The target is a DUF4440 domain-containing protein from Bacteroidota: MSSIILNEQKILDIENQLREAMQKSDVGILDQLLHDDLLFVLSDGEVITKEMDLETHRSGNLVLEEITSSIDSVKQIGENVVVTLSSKIKGKMLEQNFEGNFRYLRVWKMFDGQLKVIAGSCVAI

The starting design is a 92-residue minibinder: DDFDDDSEEGRRRRKRIMREIKKVLEKNFDDFKYILRNEGIDPAIDFFEDLVREELERQRRENPDLSDEDWEIIRKEVKSIFRMLRRVYVNQ

Modelled complex:
Amino acid sequence: MSSIILNEQKILDIENQLREAMQKSDVGILDQLLHDDLLFVLSDGEVITKEMDLETHRSGNLVLEEITSSIDSVKQIGENVVVTLSSKIKGKMLEQNFEGNFRYLRVWKMFDGQLKVIAGSCVAI
Amino acid sequence: DDFDDDSEEGRRRRKRIMREIKKVLEKNFDDFKYILRNEGIDPAIDFFEDLVREELERQRRENPDLSDEDWEIIRKEVKSIFRMLRRVYVNQ
């Protein structure tokens, strides 16, 4: 039995697609990359769903204009890939410029040949 | 006919109310940041919550016939704004 081989370059590519979709507030691409049952834990301990995350982008109240990311680790565990990364984010919150530094953990899983985020967390650093 | 007009009127009022709430927050963002820097995220959020509560009280007086369902939608939108604020500023 052969497993699907997920190399580091594929993970870098999909993480870049996610980053670009967040920067553009591309809800269509985000919908494709996020699993419908996704749960994500924010820095303050709040758990958000996929729909709550998509609504953040639809609202325009929080805009992530520039995301600079550095992958910290990538570990494949079966059909799941656990990624940690550090991001510097510049953007607008209610038209006010902000910037912040964040460490993310995301779990990617393959579904019918397509990687989707199934879980994640974010901490401010 | 008139039912469709009433539903659209509720939506127009909700949008107007949300714009006024956002204006209040935007006007007071320097004070929010000052409190954030000197006292932390919880007092800064409390400051904004007080401003929103006063604005919502004013809007309730000006819109006495807006439905409970419309007010619940506004409440959820306000909650979403405060979630975003915490996400951005928790360690600032």

The site combines hydrophobic target residues (Leu42, Met52, Leu62, Met93, Leu94 and Phe98) with acidic ones, including Asp44, Glu46 and Glu55. The binder lays helix 3 across this surface, while helix 1 meets the target's Leu94 loop. All structures and effects described here come from computer modelling, so they are plausible predictions that no experiment has verified.

## Mutant 1

Glu26Val with Ser80Leu is predicted to bind better and becomes the current lead. Ser80 has no stable contact, whereas leucine rests against the target's Met52 and Glu55. Val26 only grazes the target's Leu94, which the glutamate lay against. The added hydrophobic contact at 80 is the likelier source of the gain, though the edits are not separated.

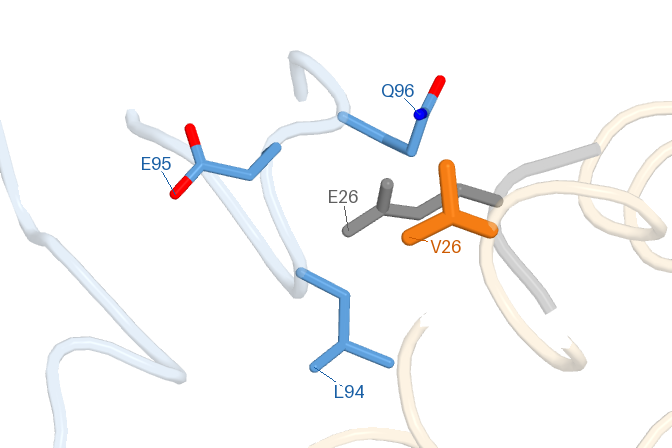
Glu26Val near the target's Leu94, Glu95 and Gln96, with the old side chain gray, the new one orange and target residues blue. In every panel, a dashed line is a polar contact in that particular model; the text goes by what most predictions agree on, which may be fewer bonds.

## Mutant 2

Lys22His, Leu80Ile and Met84Arg together are predicted to bind far worse, and the model cannot place the binder reliably. In the current lead, Lys22 hydrogen-bonds to the target's Asn61, and Met84 nestles against its Thr56, Leu62 and Met93. Burying arginine's charge there could be costly.

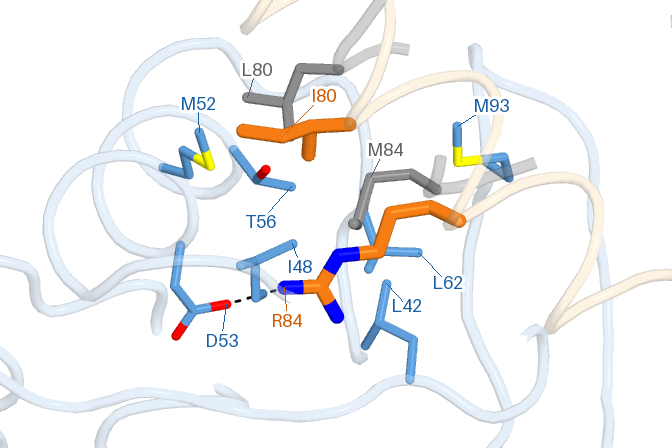
Met84Arg and Leu80Ile with the target's Met52, Thr56, Leu62 and Met93.

## Mutant 3

Leu25Thr, Leu80Ile and Arg86Met also give far worse predicted binding, with no trustworthy pose. The replaced residues touch the target's Leu94, Met52 and Glu55, and Asp44, respectively. Isoleucine at 80 recurs from mutant 2, and its branching near the backbone may suit this helix poorly, but it is never tried alone.

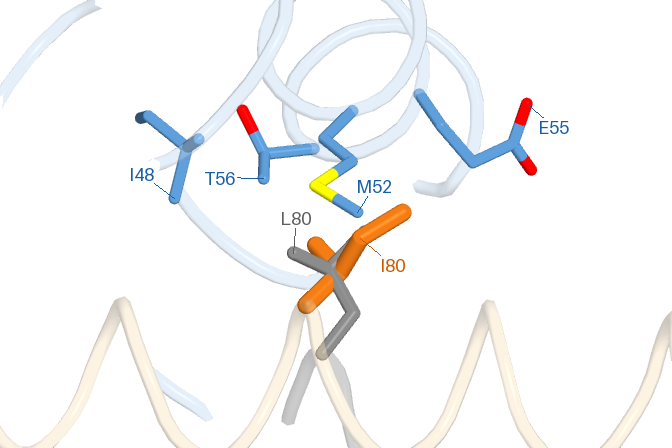
Leu80Ile beside the target's Ile48, Met52, Glu55 and Thr56.

## Mutant 4

With Lys33Met, Glu77Arg and Arg87Val, the design is predicted to bind better, and it takes over as the current lead. Glu77 sat near the target's Glu55, a likely repulsion that arginine turns into a salt bridge. Val87 keeps the old arginine's contact with the target's Leu42 and trades Leu62 for Asp44, while Met33 makes no lasting contact. The binder's Arg83 also switches its salt bridge from the target's Glu46 to Asp44.

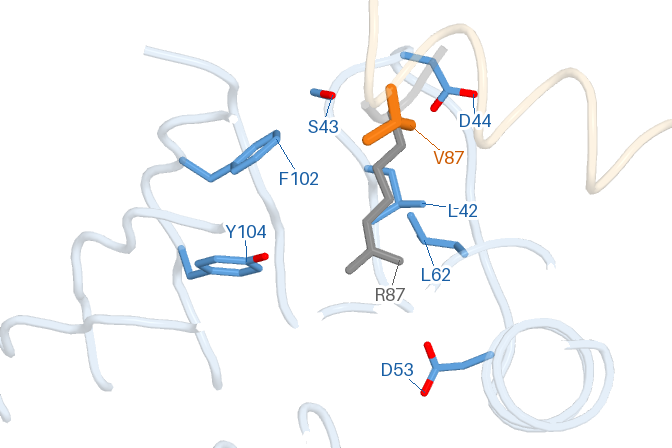
Arg87Val near the target's Leu42, Asp44 and Leu62.

## Mutant 5

Lys22Arg, Phe29Met and Asn63His are predicted to bind about as well as the current lead, which stays. Arg22 keeps the hydrogen bond to the target's Asn61 and exchanges one to Ser59's backbone for a salt bridge with Glu95. Met29 covers the target's Leu94 and Gln96 as phenylalanine did, and binder position 63 remains outside the interface.

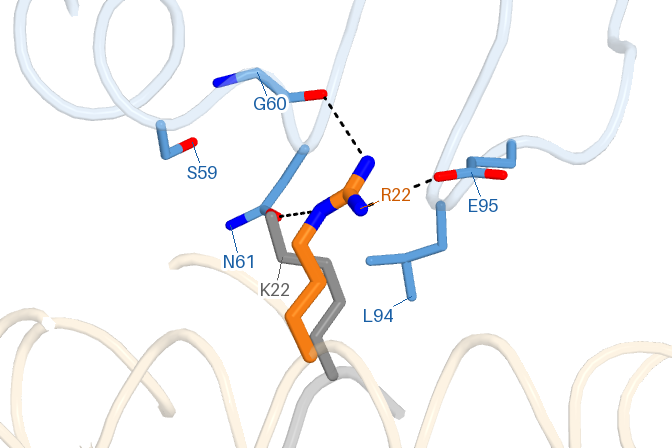
Lys22Arg with the target's Ser59, Asn61 and Glu95.

## Mutant 6

Combining Phe29Ile, Arg77Ile and Arg83Glu is predicted to make binding far worse. Ile29 loses touch with the target's Leu94, and Ile77 cannot form the salt bridge to its Glu55. Glu83 puts a negative charge beside the target's Asp44, so attraction probably becomes repulsion.

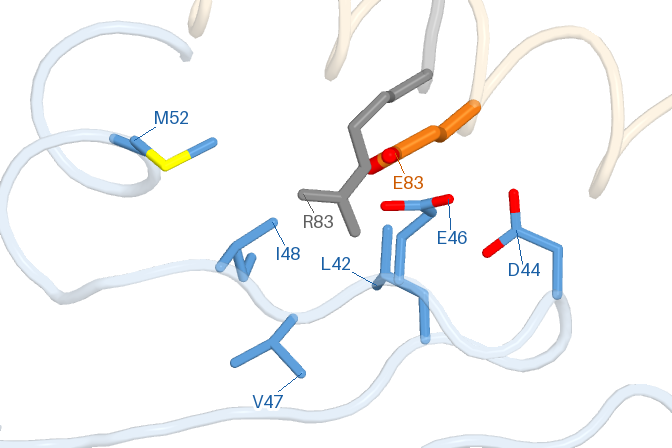
Arg83Glu facing the target's Asp44 and Glu46.

## Mutant 7

Phe29Met with Val88Ile leaves predicted binding essentially unchanged, so neither edit is kept. Met29 again reaches the target's Leu94 and Gln96, and Ile88 meets its Met93 and Phe98 just as valine does. There appears to be room for one more carbon at 88.

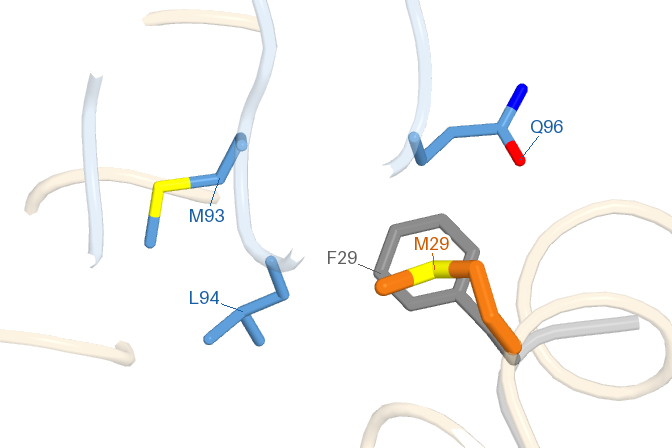
Phe29Met beside the target's Met93, Leu94 and Gln96.

## Mutant 8

The pair Ile81Leu and Val88Thr is predicted to bind worse. The contacts don't explain it: position 81 still touches the target's Asn61 and Leu94, and 88 its Met93 and Phe98. One possibility is that threonine's hydroxyl is poorly suited to those hydrophobic neighbours.

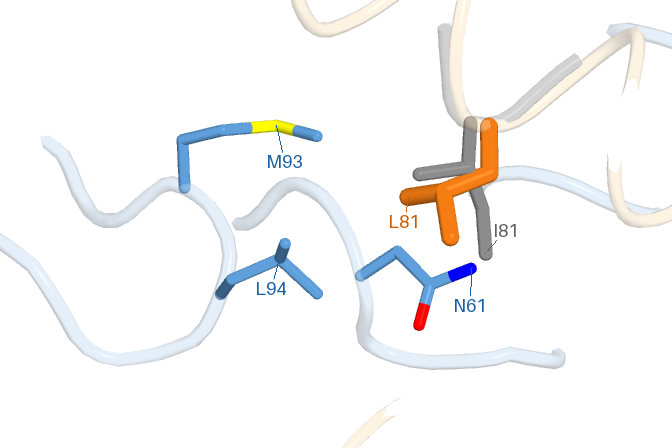
Ile81Leu with the target's Asn61, Met93 and Leu94.

## Mutant 9

Arg77Val plus Met84Phe is predicted to bind much worse. Valine stays against the target's Glu55 but gives up the salt bridge. Phe84 keeps the target's Leu62 and Met93 and reaches Phe102, but loses Leu42 and Thr56. A rigid ring may fit this hollow less well than flexible methionine.

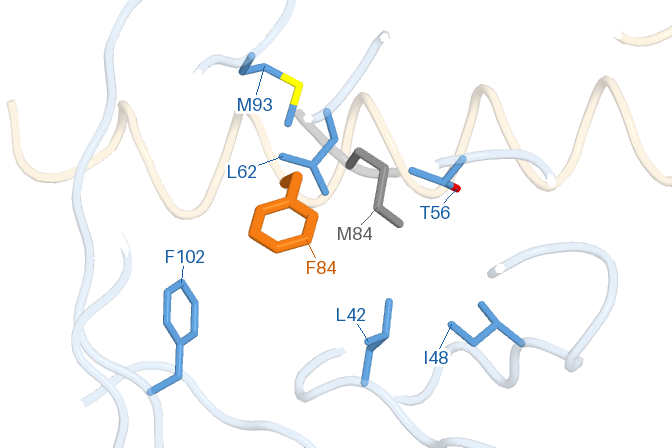
Met84Phe among the target's Leu42, Thr56, Leu62, Met93 and Phe102.

## Mutant 10

For Asp1His with Val88Phe, the prediction is worse binding. Binder position 1 has no stable contact either way, which points to 88. The ring keeps the target's Phe98 and swaps Met93 for Leu62, Leu64 and Phe102, while the binder's Ile81 and Leu85 both leave the target's Leu94. Its bulk may be displacing the helix.

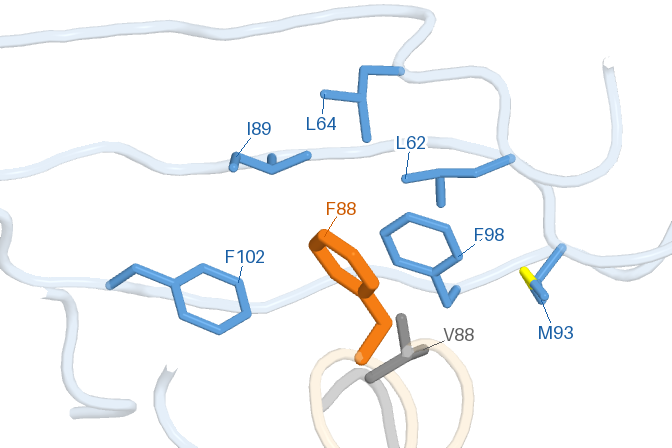
Val88Phe among the target's Leu62, Leu64, Met93, Phe98 and Phe102.

## Mutant 11

Phe29Met and Lys79Arg are predicted to bind much like the current lead and are not carried forward. Neither side chain at 79 engages the target, and Met29 once more preserves the contacts with the target's Leu94 and Gln96. Position 29 does not seem to need a ring.

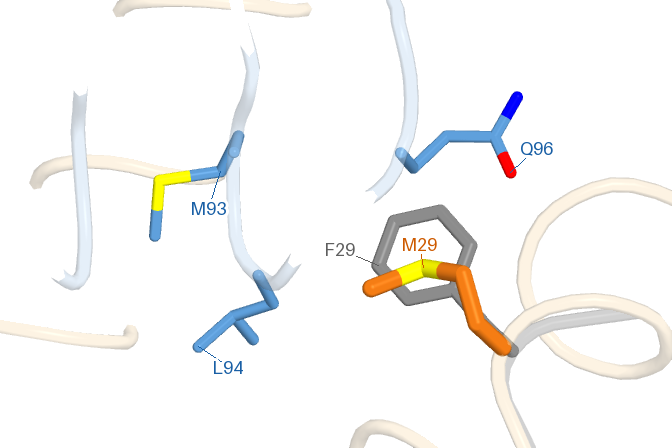
Phe29Met next to the target's Leu94 and Gln96.

## Mutant 12

Glu54Lys with Arg83Ile makes no real difference to predicted binding, and the current lead stands. Binder position 54 is off the interface. Ile83 still touches the target's Glu46, but loses the salt bridge to Asp44 and the hydrogen bonds to the backbone of Glu46 and Val47. Those polar links appear dispensable, unless Lys54 compensates from a distance.

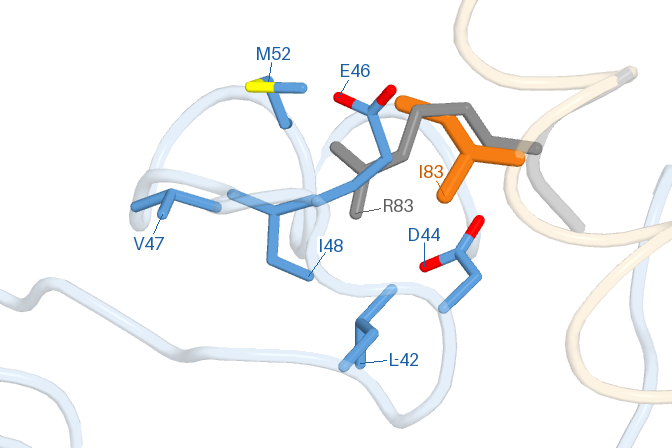
Arg83Ile near the target's Asp44, Glu46 and Val47.

## Mutant 13

Arg77Ser, Arg83Gln and Leu85Glu are predicted to bind far worse, leaving the binder's placement uncertain. Two positive charges vanish from beside the target's acids. Glutamate also replaces a leucine that lies on the target's Met93 and Leu94, where a charge would probably be hard to accommodate.

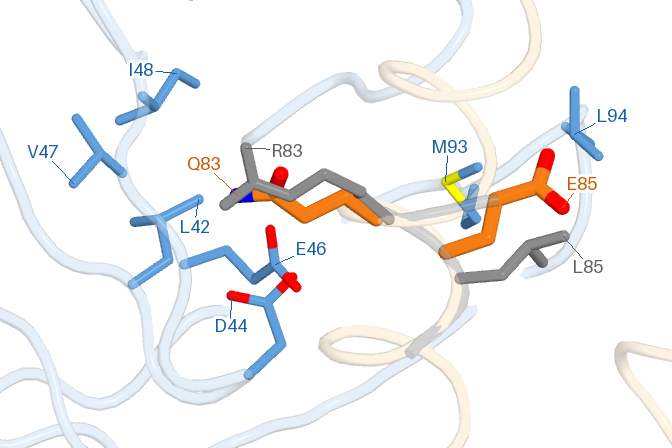
Arg83Gln and Leu85Glu, laid onto the earlier design's pose, with the target's Asp44, Glu46, Met93 and Leu94.

## Mutant 14

Lys22Tyr together with Tyr89Trp gives much worse predicted binding. Tyr22 leans on the target's Asn61 and Leu94 but loses lysine's hydrogen bonds. Trp89 adds the target's Gln96 to Met93 and Phe98, yet the binder's Ile81 slips off the target's Leu94, and Val88 off its Met93. The larger rings may crowd out their neighbours.

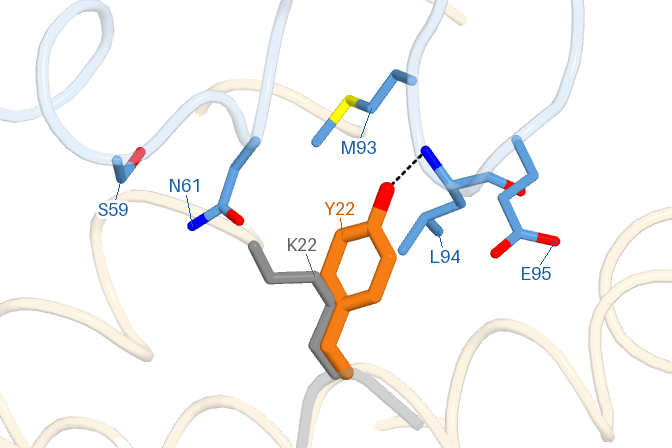
Lys22Tyr beside the target's Ser59, Asn61 and Leu94.

## Mutant 15

The Lys22His and Arg83Tyr mutant is predicted to bind worse. His22 touches the target's Glu95 instead of hydrogen-bonding to Ser59 and Asn61. Tyr83 loses the Asp44 salt bridge, but spreads over the target's Leu42, Ile48 and Met52 and hydrogen-bonds to Glu46. Since mutant 12 tolerates losing that bridge, His22 or tyrosine's bulk is the likelier cause.

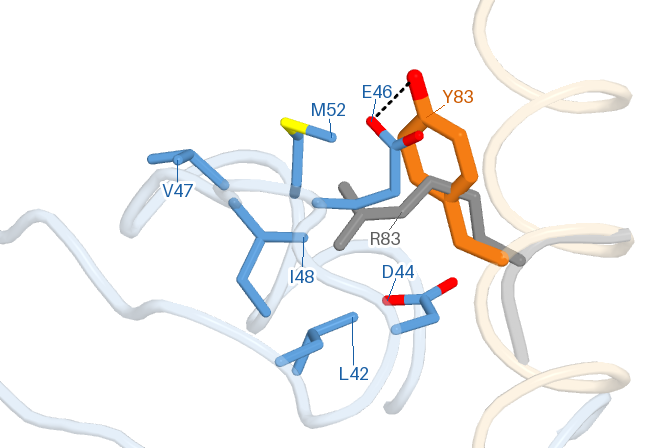
Arg83Tyr with the target's Leu42, Asp44, Glu46, Ile48 and Met52.

## Mutant 16

With Phe29Leu and Leu80Met, binding is predicted to be worse. Leu29 retains the target's Leu94 and Gln96, but Met80 moves from its Met52 and Glu55 to Ile48. That shift suggests leucine's shape matters at 80, although either edit could contribute.

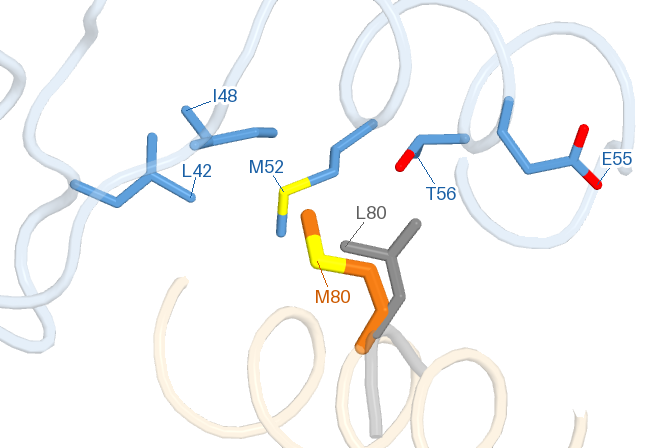
Leu80Met near the target's Ile48, Met52 and Glu55.

## The final design

Mutant 4 is the best overall, carrying Glu26Val, Lys33Met, Glu77Arg, Ser80Leu and Arg87Val. It is predicted to bind far better than the start, with a confidently modelled interface: DDFDDDSEEGRRRRKRIMREIKKVLVKNFDDFMYILRNEGIDPAIDFFEDLVREELERQRRENPDLSDEDWEIIRKRVKLIFRMLRVVYVNQ

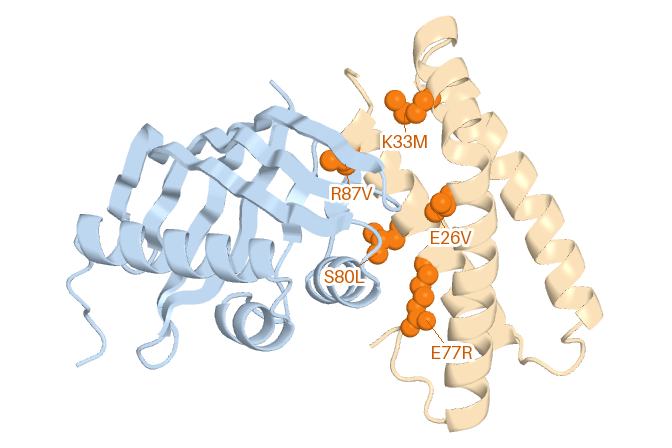
The final complex, with the target pale blue, the binder pale orange and side chains that differ from the start as orange spheres.

## What this target wants

The predictions favor a hydrophobic face on helix 3 with closely fitting side chains: leucine at 80 against the target's Met52, methionine at 84 against its Leu62 and Met93, and valine or isoleucine at 88 against its Phe98. The binder's Ile81, Leu85, Val87 and Tyr89 complete that face. On helix 1, Leu25, Val26 and phenylalanine or methionine at 29 cover the target's Leu94.

At the edges, they favor arginine at 77 opposite the target's Glu55, and lysine or arginine at 22 to hydrogen-bond with its Asn61. Position 83 accepts arginine or isoleucine.

Because every mutant combines edits, the warnings are inferences. The predictions argue against acids facing the target's Asp44 or Glu55, charged or polar residues on the hydrophobic face, and bulkier rings at 22, 84, 88 or 89, even when those rings reach new parts of the target.